# A Nanobody Against an NTF2-Family Protein: Reading the Interface One Mutation at a Time

## The starting complex

The target was a nuclear transport factor 2 family protein from Flavobacteriaceae, and the sequence shown may be one domain of it. The binder was a nanobody, a single antibody domain that touches its target mainly through three loops, CDR1, CDR2 and CDR3. Structures and binding changes alike were computed by a model; none was observed in an experiment. Numbering runs sequentially along each chain.

Target sequence: MRKIALVLIVFISHYTCGSQNNDILGILYDQVEAFNNQDIDKLVENVSEDYKYYYVTSNQLIKEVEGKENFKKSMQSYFGSGIKVTSEIKSYVIEGNRISFREEVSYLNKDNKRVYASSLGVYQIIGGKITRSWYFMD

Starting nanobody sequence: EVQLVESGGGLVQPGGSLRLSCAASGYSFSTYALGWYRQAPGKGREFVAAITPGGDTYYADSVKGRFTISRDNSKNTVYLQMNSLRAEDTAVYYCAAWYVFIPGTFYWGQGTQVTVSS

A model of the two together, with the target as the first chain:
Amino acid sequence: MRKIALVLIVFISHYTCGSQNNDILGILYDQVEAFNNQDIDKLVENVSEDYKYYYVTSNQLIKEVEGKENFKKSMQSYFGSGIKVTSEIKSYVIEGNRISFREEVSYLNKDNKRVYASSLGVYQIIGGKITRSWYFMD
Amino acid sequence: EVQLVESGGGLVQPGGSLRLSCAASGYSFSTYALGWYRQAPGKGREFVAAITPGGDTYYADSVKGRFTISRDNSKNTVYLQMNSLRAEDTAVYYCAAWYVFIPGTFYWGQGTQVTVSS
């Protein structure tokens, strides 16, 4: 009985070092996973050395965090509060080196009911690192 | 921008009580979680208590049953009632404000000293 190995078309991937859209989406989800696990080391690893975090109120762009060390300290205080907050990405759009997303966050209140909120955010991702974050807050 | 000013610290004997106040000014006081952190000499800043915009309260294990956090949105003020004070409660107490749902920078007060000593 003859077995013919089917000549498979060796699919030479058109991937260069990963698709840019796949890298960007992957980094968003990696950051969300790190947040949900309260993994400060991973959160800090995923941002650039010159990382800046902003929120937008009214017509102002307010710099909330500048630099890895200040981001680390902020996350230490945040997780230290004893309020276990979880995050889920509900939708996203990728354009260039930016991903915009709608994020739903929640925590358990004193009655064991989840309190929900959502927000719009944007990451700028360059060289596999989050360099800028913008959150819209009003 | 949120600005926070603490008051009510002082010297008290073990078993005594103090009430700390933190007056907040700036935008959106009612949307922040508010809390108290403390720092003893040579130690890091540690969580004491928090209250969410919805009024849910959280406490470090070391202060549960002795400390009570509350907020008065009409006065833009958060309070920490400290009862049954112990020597290990000696620290600078910092008022803090942050968004529960969007991690970012904490806004800190300048601190108020609490000293528990006989």

In the modelled complex, CDR3 did most of the work. The binder's Phe101 sat among the target's strand residues Val105, Tyr107, Val115, Tyr116 and Ala117. Beside it, binder Val100 touched the target's Ile83 and Tyr107, while binder Ile102 reached the target's Tyr135 and Met137. Binder Trp98 and Phe106 lay against the region around the target's Tyr78, and binder Thr105 hydrogen-bonded to the backbone of the target's Glu64. From CDR2, binder Asp56 formed a salt bridge with the target's Lys110.

Each mutant was built on the best design so far, called the baseline. A mutant became the new baseline only if it was predicted to bind better; otherwise its mutations were dropped.

## The first loop

The first mutant carried two CDR1 mutations, Ser28→Thr and Tyr32→Leu. What the pair did, basically, was reduce predicted binding, so the baseline stood. Neither original residue had a steady contact with the target. Afterwards Thr28 only grazed the target's Ser81, Leu32 still touched nothing, and the whole binder settled in a different pose. The contacts do not show which mutation mattered, or why.

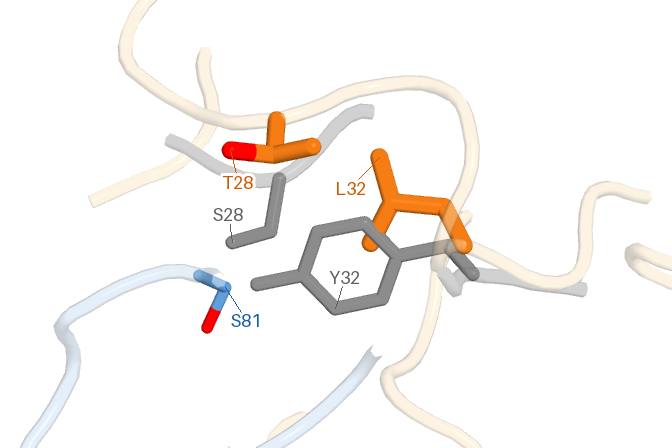
Ser28→Thr and Tyr32→Leu near the target's Ser81, with the old binder laid onto the new pose; the old side chains are gray, the new ones orange and the target blue. Throughout, dashed lines are the polar contacts of just the one model drawn; the text goes by what most predictions agree on, which may be fewer bonds.

## The center of CDR3 and its CDR2 neighbors

The next mutation was Phe101→Tyr, in the middle of CDR3. Taken alone, the variant was predicted to bind about as tightly as the baseline, which was kept. Tyr101 still rested on the target's Val105, Tyr107 and Ala117 but lost Val115 and Tyr116, and binder Asp56 no longer packed against the target's Lys110. Tyrosine keeps the aromatic ring, which may be why so little changed.

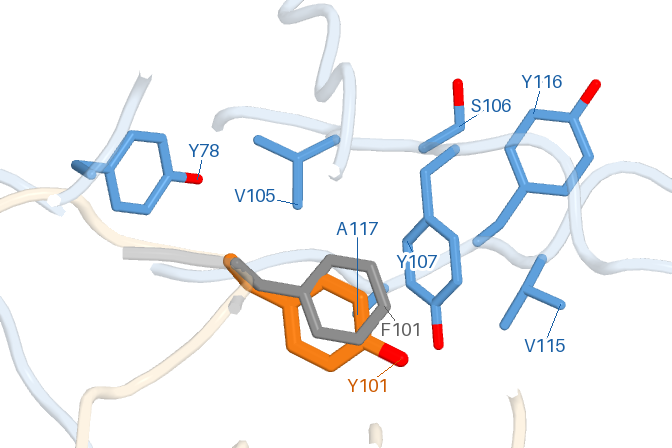
Phe101→Tyr among the target's Tyr78, Val105, Ser106, Tyr107, Val115, Tyr116 and Ala117.

Phe101→Leu put a smaller, non-aromatic side chain in the same place. It was likely a wash in predicted binding, and the baseline again stayed. Leu101 held the target's Val105, Tyr107 and Ala117, the same group that Tyr101 had kept. The shared greasy contact probably mattered more than the ring itself.

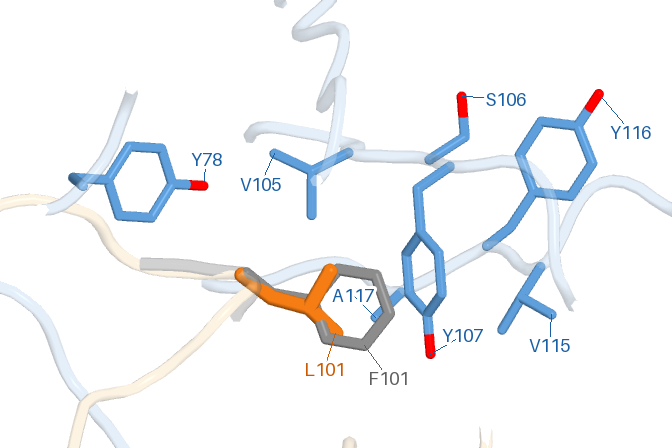
Phe101→Leu among the target's Tyr78, Val105, Ser106, Tyr107, Val115, Tyr116 and Ala117.

In CDR2, Thr52→Ser removed one methyl group. What it did, basically, was leave predicted binding as it was, and it was not carried forward. Ser52 still lay against the target's Tyr107, as Thr52 had. Elsewhere, binder Tyr58 lost its hydrogen bond to the backbone of the target's Leu108, and binder Ile102 lost Met137. So small a trim plausibly left the local contact intact.

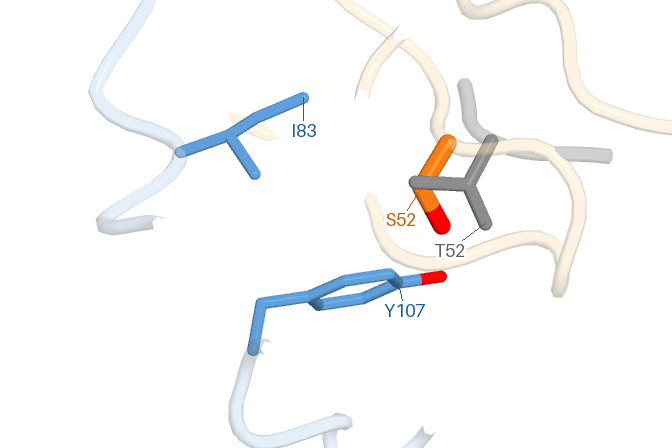
Thr52→Ser beside the target's Ile83 and Tyr107.

The following mutant paired Tyr58→Ile in CDR2 with Pro103→Phe in CDR3. Taken together, they were predicted to leave the nanobody binding about as tightly as the baseline, which remained in place. Ile58 kept the target's Ile83 but lost Gly82 and the hydrogen bond to the backbone of Leu108, since isoleucine has no polar group to make one. Phe103 kept the target's Phe35, Met75 and Tyr78, added Tyr53 and Phe71, and retained the backbone hydrogen bond to Tyr53. Gains at one position may have offset losses at the other, but the pair cannot settle that.

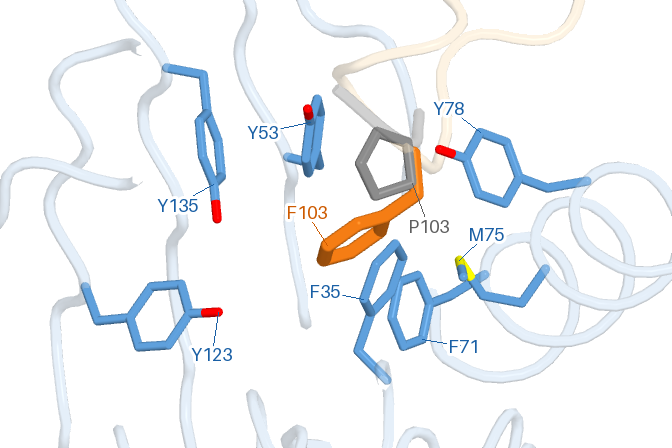
Pro103→Phe near the target's Phe35, Tyr53, Phe71, Met75, Tyr78, Tyr123 and Tyr135.

## The Phe106 contact

Phe106, late in CDR3, lay against the target's helix residues Ser77 and Tyr78. Phe106→Tyr was likely a setback in predicted binding, and the baseline was kept. Tyr106 held both neighbors and even added side-chain hydrogen bonds to their backbones. On contacts alone it should have done well, so they do not explain the result.

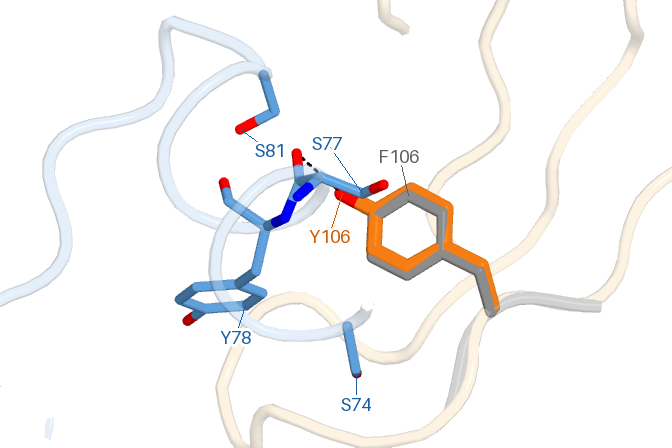
Phe106→Tyr near the target's Ser74, Ser77, Tyr78 and Ser81.

Phe106→Arg placed a long, positively charged side chain there. What it did, basically, was reduce predicted binding by a large margin, leaving the baseline unchanged. Arg106 still touched the target's Ser77 and Tyr78 and hydrogen-bonded to the backbone of Ser77. As with tyrosine, a new hydrogen bond did not make up for the change; this spot probably suits a purely nonpolar ring, with a charge fitting worse than a hydroxyl.

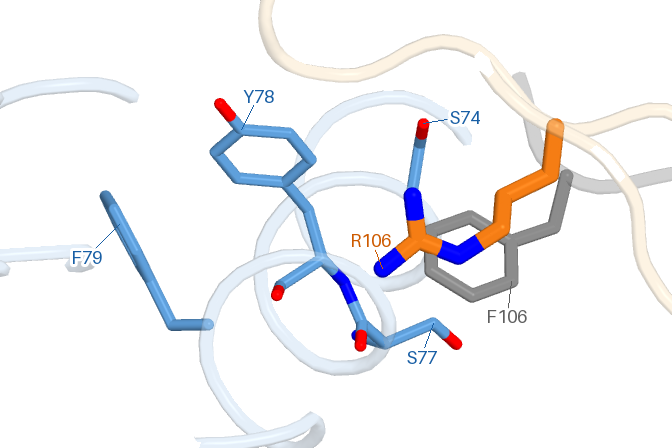
Phe106→Arg near the target's Ser74, Ser77, Tyr78 and Phe79.

## The rim: Asp56, Trp98 and Tyr99

The next mutant combined Asp56→Ile in CDR2 with Tyr99→Ile in CDR3. Taken as a pair, these mutations were predicted to make the nanobody bind less tightly than the baseline, which stayed. Asp56 had paired its negative charge with the target's positive Lys110; Ile56 made no steady contact. Tyr99 had rested on the target's Tyr55 and Met137, whereas Ile99 met Tyr78 in a shifted pose. Losing the charge pair may have contributed, but the mutant does not separate the two mutations.

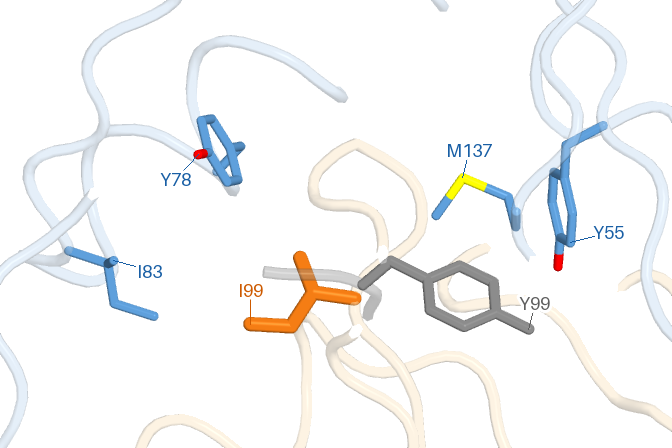
Tyr99→Ile near the target's Tyr55, Tyr78, Ile83 and Met137.

Asp56→Asn was then joined to Trp98→Ala. The pair was likely a severe setback, with predicted binding far below that of the baseline, which was retained. The model could not place this variant reliably, so its new contacts cannot be read. What was at stake was Asp56's salt bridge to the target's Lys110 and Trp98's broad contact with the target's Tyr78 and Ser81. Asparagine has no charge and alanine almost no bulk; either loss could have hurt.

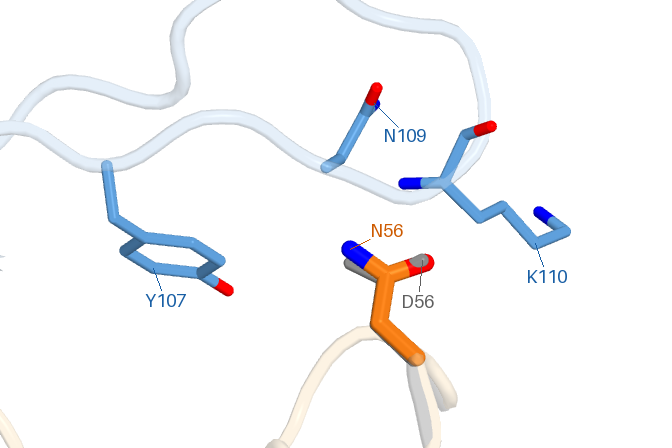
Asp56→Asn near the target's Tyr107, Asn109 and Lys110, with the variant laid onto the earlier design's pose.

Trp98→Phe came together with Ile102→Val. What the two did, basically, was leave predicted binding as it was, and neither was carried forward. Phe98 lay on the target's Ser81 and Ile83, giving up Tyr78. Val102 kept the target's Tyr135 and Met137 and added Tyr55, with a backbone hydrogen bond to it. Both changes were conservative, one aromatic for another and one branched nonpolar side chain for another, which probably explains the tolerance.

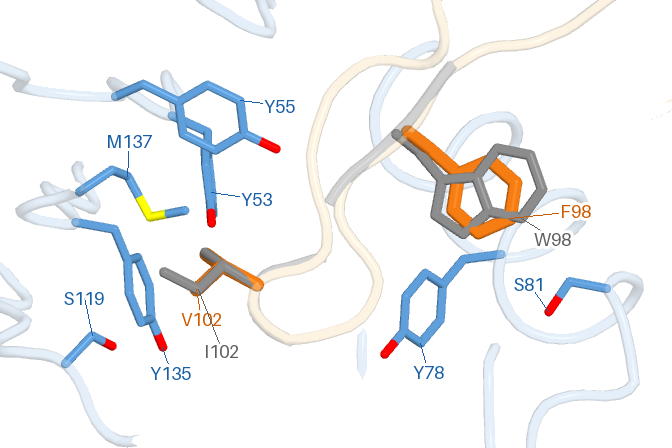
Trp98→Phe and Ile102→Val near the target's Tyr53, Tyr55, Tyr78, Ser81, Ser119, Tyr135 and Met137.

## Thr105 and the core of CDR3

Thr105→Leu followed. Taken alone, the variant was predicted to bind less tightly than the baseline, which held its place. Thr105 had hydrogen-bonded through its side chain to the backbone of the target's Glu64. Leucine cannot do that, and Leu105 instead touched the target's Tyr107 in a different pose. The lost polar contact is a reasonable suspect.

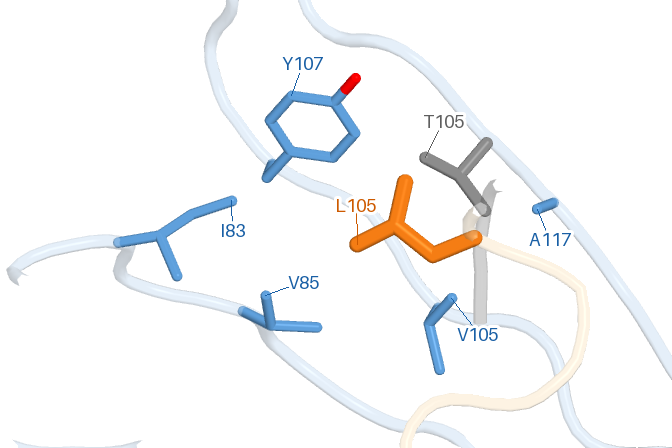
Thr105→Leu near the target's Ile83, Val85, Val105, Tyr107 and Ala117, with the old binder laid onto the new pose.

Val100→Asn and Ile102→Ala were made together. The pair was likely a serious setback, with a large predicted loss, and the baseline stayed. Val100 had touched the target's Ile83 and Tyr107, and Ile102 the target's Tyr135 and Met137. The variant's modelled position was too uncertain to show what replaced those contacts. A polar group in one nonpolar place and lost bulk in another may both have cost binding, though their shares are unknown.

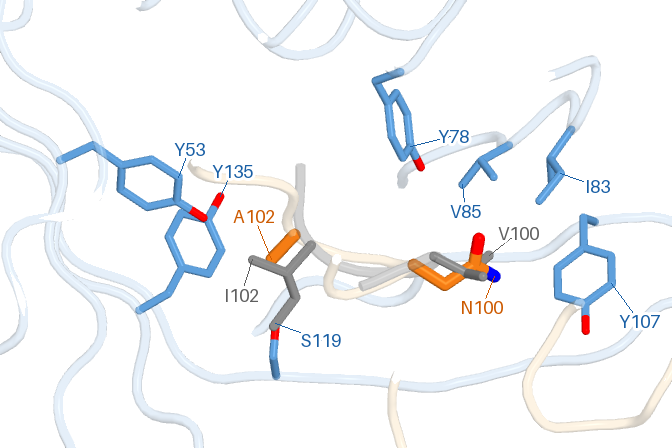
Val100→Asn and Ile102→Ala near the target's Tyr53, Tyr78, Ile83, Val85, Tyr107, Ser119 and Tyr135.

Trp98→Thr tested position 98 by itself. What it did, basically, was reduce predicted binding by a large margin, so the baseline kept its tryptophan. Trp98 had covered the target's Tyr78 and Ser81; with Thr98, the model gave no dependable placement. Threonine is small and has no ring, which probably left this area poorly filled.

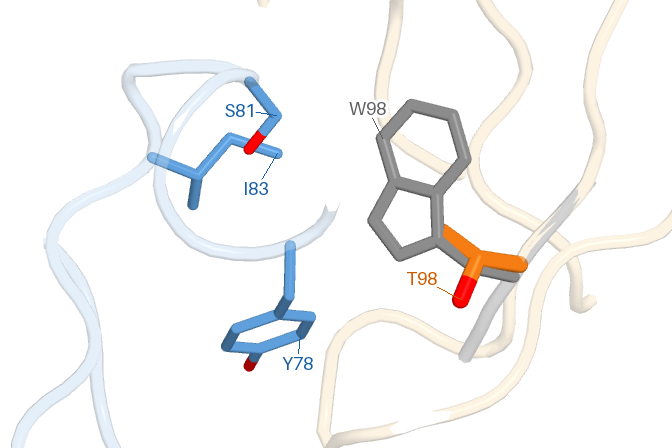
Trp98→Thr near the target's Tyr78, Ser81 and Ile83.

## Positions 101, 58 and 99

Phe101→Ile returned to the center of CDR3. Taken alone, the variant was predicted to bind more tightly than the baseline, and it became the new one. Yet Ile101 kept only the target's Val105 and Ala117, losing Tyr107, Val115 and Tyr116. Binder Tyr37 also lost its packing on Ser77 and binder Thr52 its contact with Tyr107, while binder Ile102 gained Tyr55. The contacts do not explain the gain.

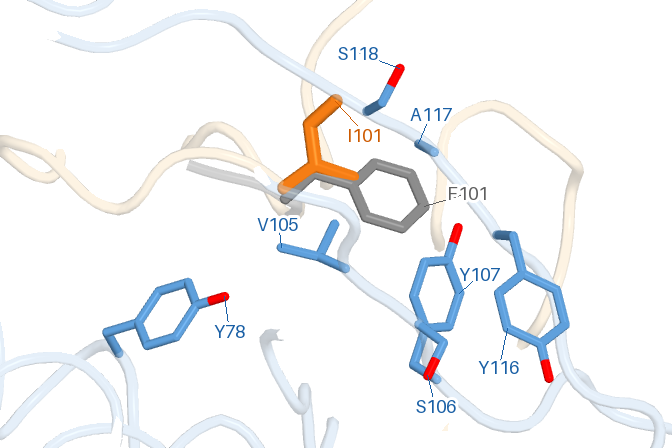
Phe101→Ile near the target's Tyr78, Val105, Ser106, Tyr107, Tyr116, Ala117 and Ser118.

The next mutant restored phenylalanine with Ile101→Phe and added Tyr58→Phe in CDR2. The pair was likely an improvement in predicted binding, and both mutations entered the baseline. Phe58 gave up Tyr58's hydrogen bond to the backbone of the target's Leu108, but kept Ile83 and gained Tyr107. Phe101 regained the target's Tyr107 and Val115 and added Ser106. Binder Thr52 and Asp56 now hydrogen-bonded to the target's Tyr107. More nonpolar contact around that tyrosine may have helped, but credit cannot be divided between the mutations.

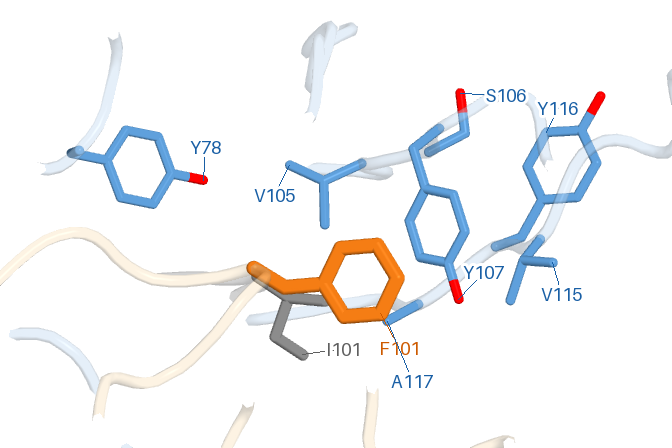
Ile101→Phe near the target's Tyr78, Val105, Ser106, Tyr107, Val115, Tyr116 and Ala117.

Tyr99→Arg then changed an aromatic residue to a positively charged one. What it did, basically, was boost predicted binding, and it was carried forward. Arg99 touched the target's Tyr55 and Met137, just as Tyr99 had. Elsewhere, binder Trp98 added Ile83, and binder Thr105 gained a hydrogen bond to Glu64. Since position 99 kept the same partners, its own contacts do not account for the gain.

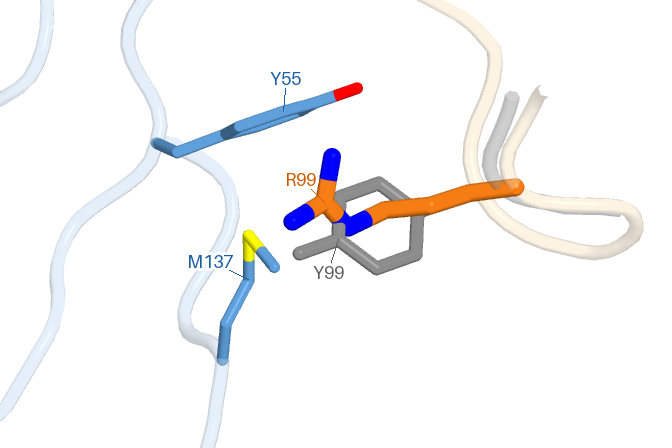
Tyr99→Arg near the target's Tyr55 and Met137.

This last mutant was the best design overall, with a large predicted improvement over the start. It differed from the starting nanobody only by Tyr58→Phe and Tyr99→Arg, position 101 having returned to phenylalanine.

Final nanobody sequence: EVQLVESGGGLVQPGGSLRLSCAASGYSFSTYALGWYRQAPGKGREFVAAITPGGDTFYADSVKGRFTISRDNSKNTVYLQMNSLRAEDTAVYYCAAWRVFIPGTFYWGQGTQVTVSS

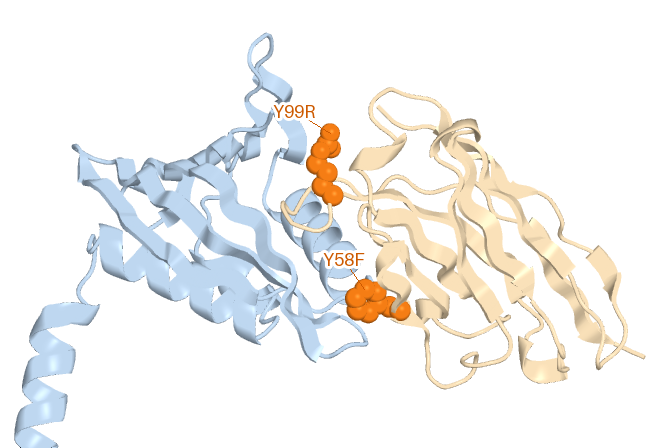
The whole final complex, with the target in pale blue, the binder in pale orange and the side chains that differ from the start as orange spheres.

## What this target wants from a binder

The predictions favor a CDR3 that presents nonpolar side chains to the target's strands and to the helix around Tyr78. At binder position 98 they favor a large aromatic residue: phenylalanine was tolerated alongside Ile102→Val, while threonine alone was severely damaging. Position 106 favors phenylalanine, and neither a hydroxyl nor a positive charge was welcome there. Position 101 is more forgiving, accepting phenylalanine, tyrosine, leucine or isoleucine. Positions 100 and 102 are best kept nonpolar and well filled, although the damaging asparagine and alanine were tried only together.

Polar side chains belong in particular places. Thr105 should keep its hydrogen bonding to the target's Glu64, and position 52 accepts a small hydroxyl residue, threonine or serine, beside the target's Tyr107. Asp56 is worth keeping, but with doubt, because both of its replacements came with another mutation. Arginine is favored at position 99 for reasons the contacts leave open, and phenylalanine at position 58 looks promising, though it was never tested alone. Position 103 accepted phenylalanine in a paired mutant, so proline is not clearly required.

The main things to avoid are shrinking Trp98, placing polar or charged groups at position 106, and counting a new hydrogen bond as a sure gain.